An exposed β-strand poses two chemical problems at once: its backbone needs hydrogen-bond partners, and the nonpolar side chains around it need cover from water. On the UspA domain-containing protein from a Chitinophagaceae bacterium, such a strand lies among loops and helices that add prolines, aromatic rings and arginines to the surface a binder must match.

Target sequence: MHPDSSSASELSIPVYRKVAIGLDFGTNDHKLLGAAIGQARADTEFILIHIVESPSAIIHGHETADAETEKDRARLNEYVEQMQKRGFRAKAVLGFKNSATEIIRIVKEEDADLLVLGTHGHTGFRDFFYGTTINTVRHELSIPVLVINV

Starting minibinder, 67 residues: MLEMTLFVLGLEVIIDQENNRLRVYDEDGEELVDREGGPVVYVFQDEDVITFYLKNGKPFKLRLERR

Predicted structure:
Amino acid sequence: MHPDSSSASELSIPVYRKVAIGLDFGTNDHKLLGAAIGQARADTEFILIHIVESPSAIIHGHETADAETEKDRARLNEYVEQMQKRGFRAKAVLGFKNSATEIIRIVKEEDADLLVLGTHGHTGFRDFFYGTTINTVRHELSIPVLVINV
Amino acid sequence: MLEMTLFVLGLEVIIDQENNRLRVYDEDGEELVDREGGPVVYVFQDEDVITFYLKNGKPFKLRLERR
């Protein structure tokens, strides 16, 4: 006699195909990565997103802007490598200037079906969210948005 | 453990893994769900249905049918 009843419900669990993650290179990025992995399966692809701060137009203008973009690209690629070492497909996508607009654009262009974002210090479920970026993104996108309270 | 908030279908879903608590609020702040159970191990949204997969129990489904 074959024991099989508990396996049936797990065999029917659907999966997210593409999970987008917004990373700000802060101390909580690894919590966001861990939470995204928890919502993934082996064939899930990760889209790691970072929005480059507006290039400075000050005395270090053009050179500073180029160096900052390359530094951010290298940082983001380090996360991609970490995900790949864990057996996940992953790629890096940079956005520029406006965080909400660029996150929305990238999520739509990549056809992601889950977006993971983080937040900084809040209390209560209604007051957890103060960033205009998260509020704009969750209203403009039709996919689920998972916010990690850090 | 982390507290997570899922925004989906106009709902606000609070997942408290430490206390094995799941709460769901609509756009007006009305509490639709407040339950205990085994930990939520996975959450998936498909069309109008949100399925909460529990470590120790049958999946729990919430269907949004009205406006």

In the starting model, the binder's first strand paired with the target backbone at Val145, Val147 and Asn149. Binder residues 42 to 45 on the fifth strand, with Tyr53 on the sixth, formed a second patch around target Ile13 to Tyr16. A script chose substitutions, and each candidate was built on the best design so far and compared with it. All structures and outcomes were computed, and none came from an assay.

With phenylalanine 7 to leucine, the binder was expected to bind less tightly. Phe7, on the first strand, had rested against target Arg138 and Val147 while its backbone paired with Val145. The candidate could not be placed reliably on the target, so its contacts were unknown, but leucine may have lacked the reach and flat face of the ring.

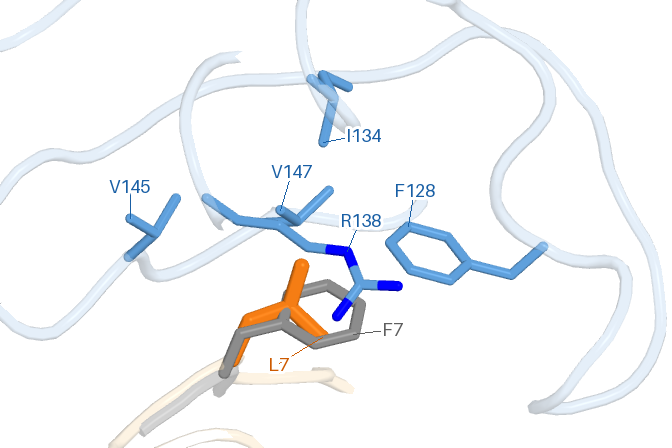
Phenylalanine 7 to leucine, overlaid on the earlier pose, with the old side chain gray, the new one orange and target residues, including Arg138 and Val147, blue. Throughout, dashed lines are the polar contacts of just the one model drawn; the description keeps to bonds found in a majority of the models.

If tested, phenylalanine 7 to isoleucine with glutamate 12 to methionine should come out behind the starting design. Isoleucine suits a strand but offered no ring to lay against target Arg138, while binder Glu12, on the second strand, had no consistent target contact in the starting model. The new pose was uncertain, and the two effects could not be separated.

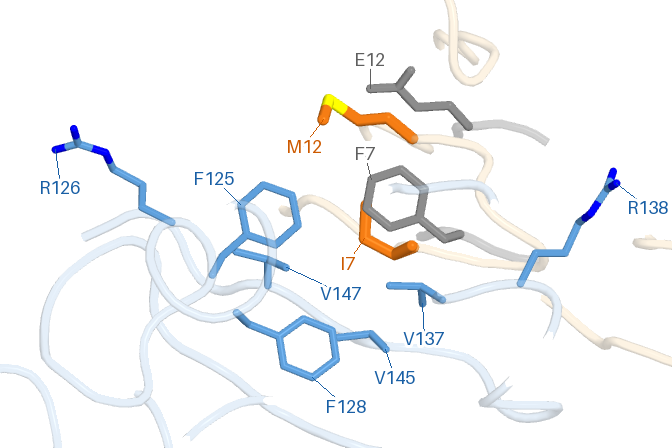
Phenylalanine 7 to isoleucine and glutamate 12 to methionine, with target Arg126, Arg138 and Val147.

The predicted effect on affinity of glutamate 3 to tyrosine with phenylalanine 7 to methionine was detrimental. Binder Glu3 had hydrogen-bonded to target Asn149 in addition to pairing with its backbone. No dependable pose emerged. Flexible methionine may have been another poor substitute for the ring, although the tyrosine could also have contributed.

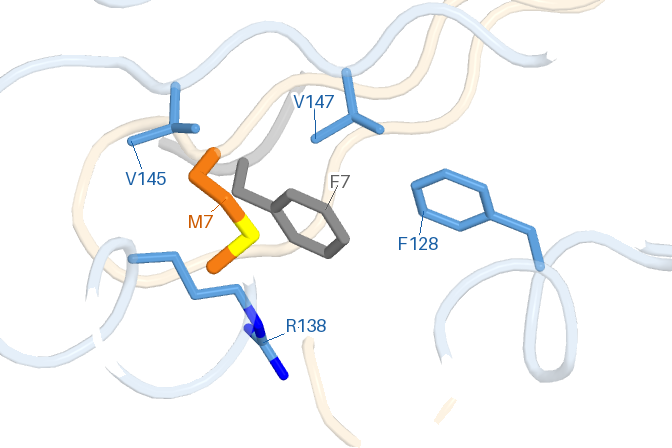
Phenylalanine 7 to methionine, overlaid on the earlier pose, with target Arg138, Val145 and Val147.

With threonine 5 to serine and tyrosine 25 to leucine, weaker binding was expected. Binder Thr5 had paired with the backbone of target Val147, whereas Tyr25, on the binder's third strand, had no regular partner on the target. The candidate's placement was unresolved. Both new residues favor strands less than the originals, so a less stable sheet was one possible cause.

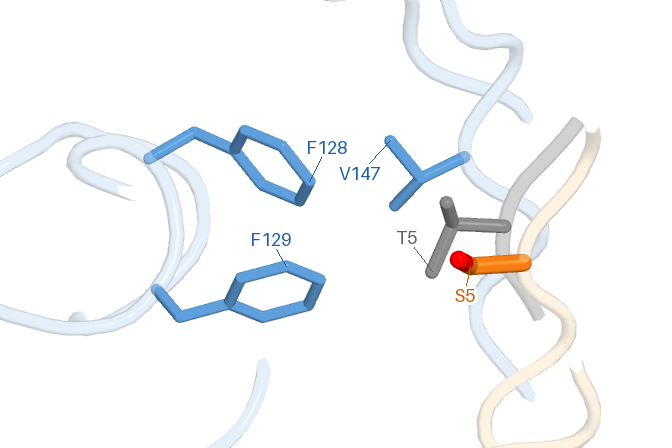
Threonine 5 to serine, with target Phe128, Phe129 and Val147.

A candidate carrying glutamate 12 to serine and tyrosine 25 to phenylalanine was predicted to fall far behind the starting design. It gave up a negative charge and a phenolic hydroxyl. Neither original residue had engaged the target consistently, and the new complex was not modelled with confidence, so these contacts did not explain the loss.

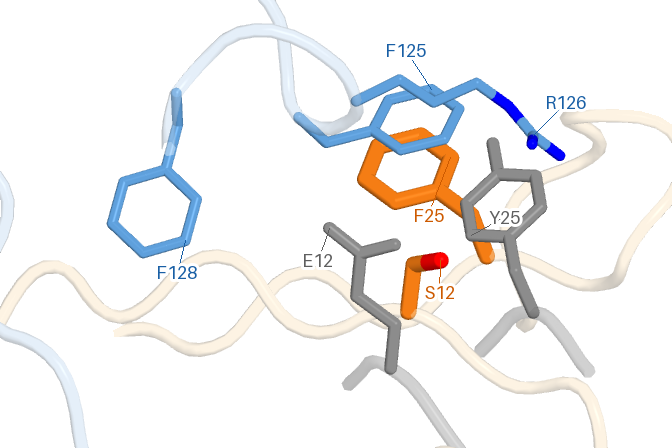
Glutamate 12 to serine and tyrosine 25 to phenylalanine, overlaid on the earlier pose, with target Phe125, Arg126 and Phe128.

The computed effect of phenylalanine 44 to leucine on affinity was detrimental. On the binder's fifth strand, Phe44 had lain across target Pro14, Val15 and Tyr16. The leucine candidate had no reliable pose. Aromatic faces stack well on proline, and a smaller aliphatic group probably covered this loop less well.

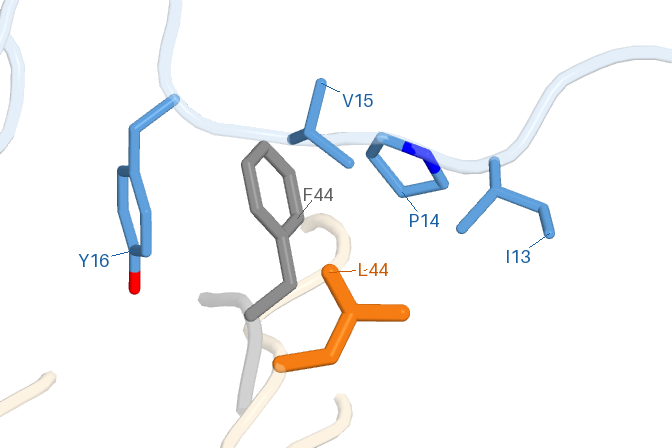
Phenylalanine 44 to leucine, with target Pro14, Val15 and Tyr16.

With tyrosine 25 to phenylalanine and glutamate 30 to arginine, the binder was expected to bind much less tightly. Neither Tyr25 nor the loop residue Glu30 had held a target contact, and the candidate's position was uncertain, leaving the result unexplained. Every candidate lacking the Tyr25 hydroxyl had fared worse, but each carried a second substitution, here a charge reversal.

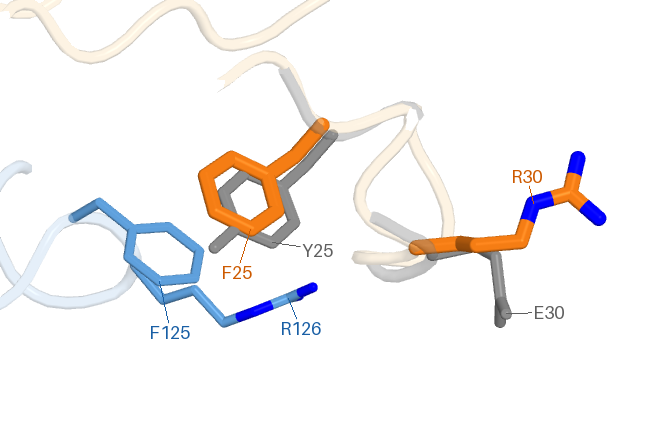
Glutamate 30 to arginine and tyrosine 25 to phenylalanine, overlaid on the earlier pose, with target Phe125 and Arg126.

If tested, glutamine 45 to alanine should come out ahead of the starting design. Gln45, on the binder's fifth strand, had pressed against target Pro144, whereas alanine only grazed Pro144 and Tyr16. Added packing therefore did not explain the gain. Removing a flexible polar group may have eased crowding or the cost of burying an amide. Ala45 was carried forward.

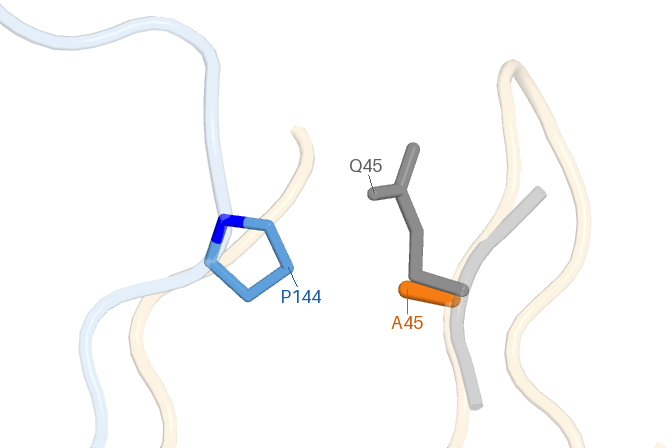
Glutamine 45 to alanine, with target Pro144.

For valine 8 to isoleucine, the predicted effect on affinity was unfavorable. At this first-strand position both side chains met target Pro144, so the extra carbon found no new partner. The contacts offered no explanation, though valine may already have filled the available space.

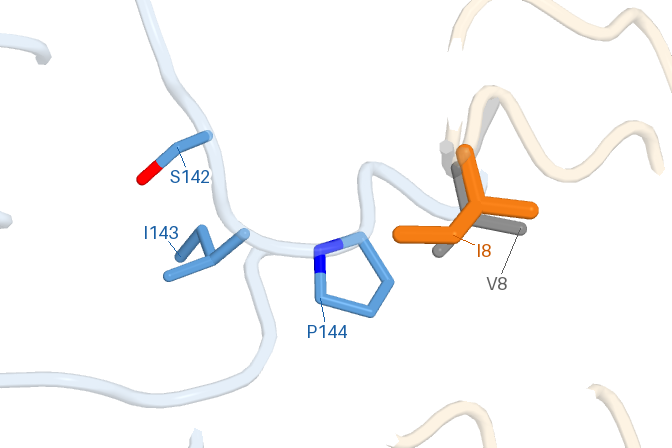
Valine 8 to isoleucine, with target Ser142, Ile143 and Pro144.

With glutamine 17 to asparagine and phenylalanine 44 to tyrosine, the binder was expected to bind more tightly. Tyr44 kept the ring against target Pro14, Val15 and Tyr16, and binder loop position 17 had no lasting target contact before or after. Binder Leu2 also recovered its original packing against target Ile148. Tyrosine may have suited a partly exposed site, but no new hydrogen bond appeared and neither substitution was isolated. Both were kept.

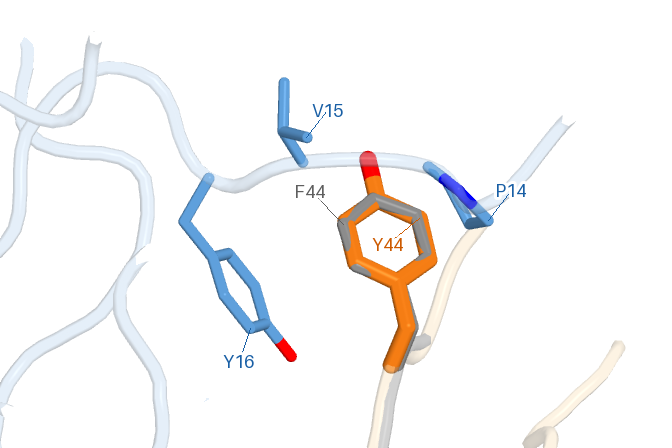
Phenylalanine 44 to tyrosine, with target Pro14, Val15 and Tyr16.

Glutamate 12 to arginine was predicted to come out far behind the best design so far. By this stage, the model showed binder Glu12 forming a salt bridge with target Arg126 and a hydrogen bond with Tyr130. The arginine candidate could not be positioned reliably, plausibly because attraction to Arg126 had become repulsion. Loss of the carboxylate might also have hurt the earlier methionine and serine candidates.

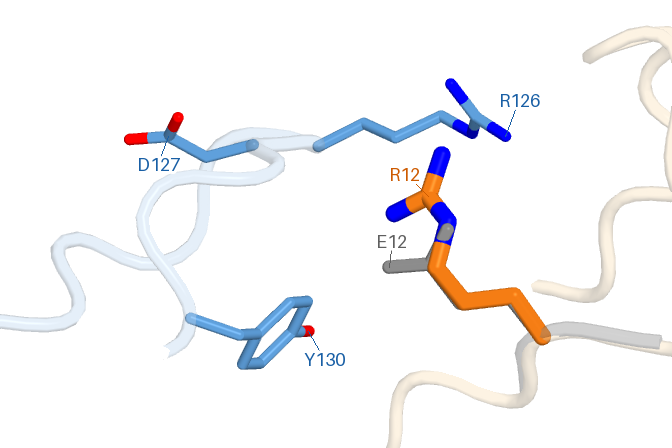
Glutamate 12 to arginine, overlaid on the earlier pose, with target Arg126, Asp127 and Tyr130.

The modelled effect on affinity of isoleucine 14 to valine with tyrosine 44 to glutamate was strongly detrimental. On the binder's second strand, Ile14 had leaned on target Arg126, a contact the shorter valine did not maintain. Glu44 merely brushed target Ser12 and Val15, where the ring had covered Pro14 to Tyr16. Binder Tyr42 shifted its packing from target Ile13 to Pro14 and lost its hydrogen bond to the Pro14 backbone, while binder Val43 lost its bond to target Gln39. The whole patch appeared disturbed, though either substitution could have contributed.

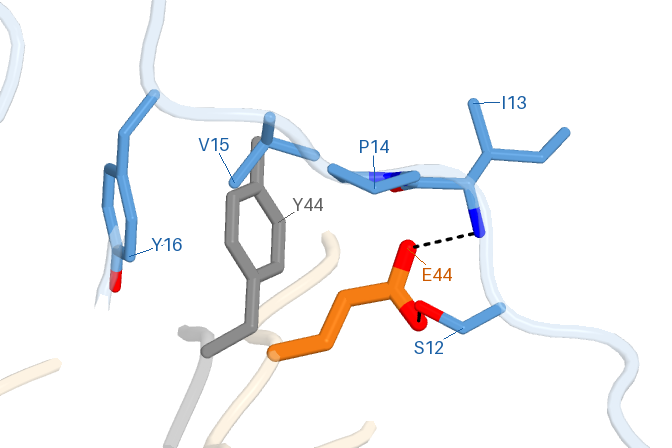
Tyrosine 44 to glutamate, with target Ser12 to Tyr16.

With phenylalanine 7 to isoleucine and tyrosine 42 to histidine, much weaker binding was expected. Ile7 retained the backbone pairing and the contact with target Arg138 but lost Tyr130 and Val147. His42 still bonded to the backbone of target Pro14, touched Tyr16 and Gln39, and added a hydrogen bond to Gln39, yet no longer reached Ile13 or Arg41. The extra bond apparently could not repay the packing lost at the two positions.

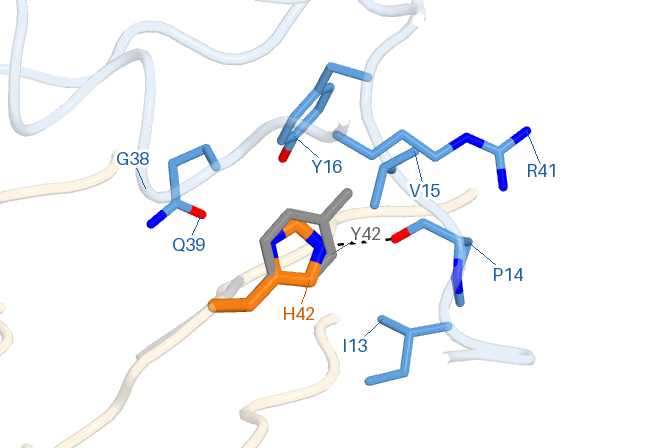
Tyrosine 42 to histidine, with target Ile13, Pro14, Tyr16, Gln39 and Arg41.

If tested, leucine 6 to phenylalanine should trail the best design so far. Leu6, on the binder's first strand, had fitted against target Pro144 and Leu146. The ring kept Leu146 but exchanged Pro144 for Gln39, and the backbone of binder Ala45 lost a hydrogen bond it had by then formed with target Tyr16. Added bulk between the two patches may have pushed them out of alignment.

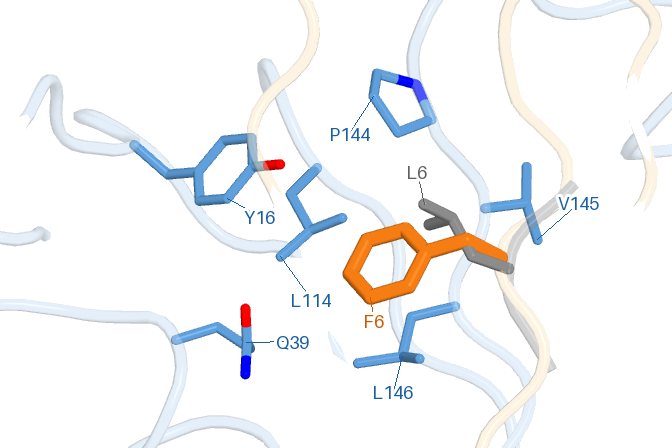
Leucine 6 to phenylalanine, with target Tyr16, Gln39, Pro144 and Leu146.

The predicted effect on affinity of glutamate 3 to isoleucine with asparagine 19 to arginine was beneficial. Binder Glu3 had by now offered only its backbone pairing with target Asn149. Isoleucine preserved that and added packing against target Thr123 and Gly124. In a binder loop, Arg19 lightly touched Thr123, where asparagine had made no persistent contact. A strand-favoring side chain with new packing seemed the likelier cause, but it was not tried alone. Both substitutions were retained.

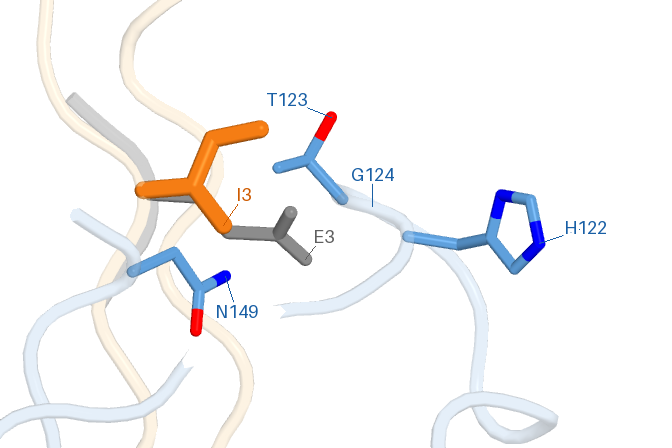
Glutamate 3 to isoleucine, with target Thr123, Gly124 and Asn149.

With glycine 29 to aspartate and tyrosine 53 to glycine, the binder was expected to bind far less tightly. Loop residue Gly29 had scarcely reached target Arg126, and aspartate both packed against it and formed a salt bridge. Gly53, however, gave up the contact with target Ile13. Binder Tyr42 gained packing with target Pro14 but lost Tyr16 and Arg41, and binder Thr5 lost its hydrogen bond to target Tyr130. Replacing a strand's ring with glycine may have loosened the sheet, although a cost from Asp29 could not be excluded.

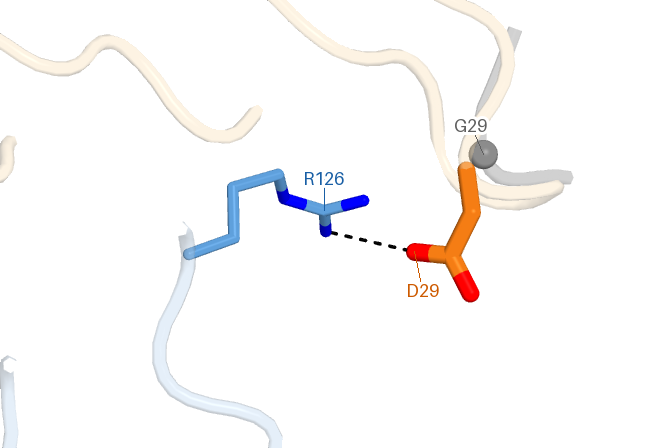
Glycine 29 to aspartate, with target Arg126.

The best design overall combined glutamate 3 to isoleucine, glutamine 17 to asparagine, asparagine 19 to arginine, phenylalanine 44 to tyrosine and glutamine 45 to alanine. It was predicted to bind far better than the starting design, and its interface was modelled with confidence.

Final sequence: MLIMTLFVLGLEVIIDNERNRLRVYDEDGEELVDREGGPVVYVYADEDVITFYLKNGKPFKLRLERR

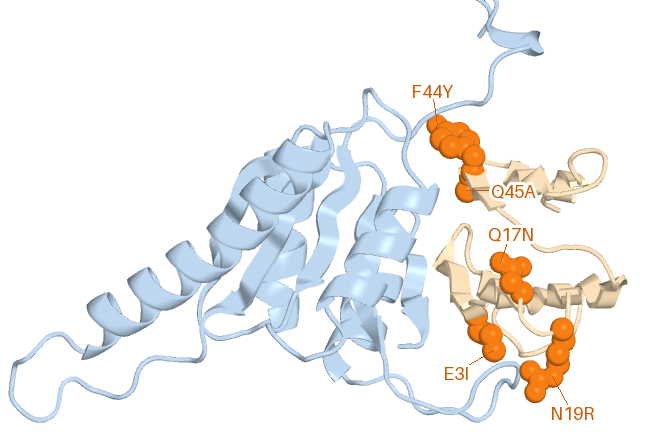
The final complex, with the target pale blue, the binder pale orange and side chains that differ from the start as orange spheres.

The predictions favored a binder whose first strand paired with target Val145 to Asn149 and covered the nearby surface with nonpolar Leu2, Ile3, Met4, Leu6 and Val8. They preferred an aromatic ring at position 7, while Thr5 supplied a hydrogen bond to target Tyr130. Around target Ile13 to Tyr16, they favored tyrosines at binder positions 42, 44 and 53, a small residue at 45, and backbone hydrogen bonds from 43 and 45. Target Arg126 was best met by an acidic residue at binder position 12, with Ile14 and Tyr25 packed alongside.

Single substitutions argued against leucine at 7 or 44, extra bulk at 6 or 8, and a positive charge at 12. The preferences at 3, 5, 14, 25, 42 and 53 rested on paired substitutions and were less certain. Where a candidate gained a hydrogen bond or salt bridge but gave up aromatic packing, the predictions favored keeping the packing.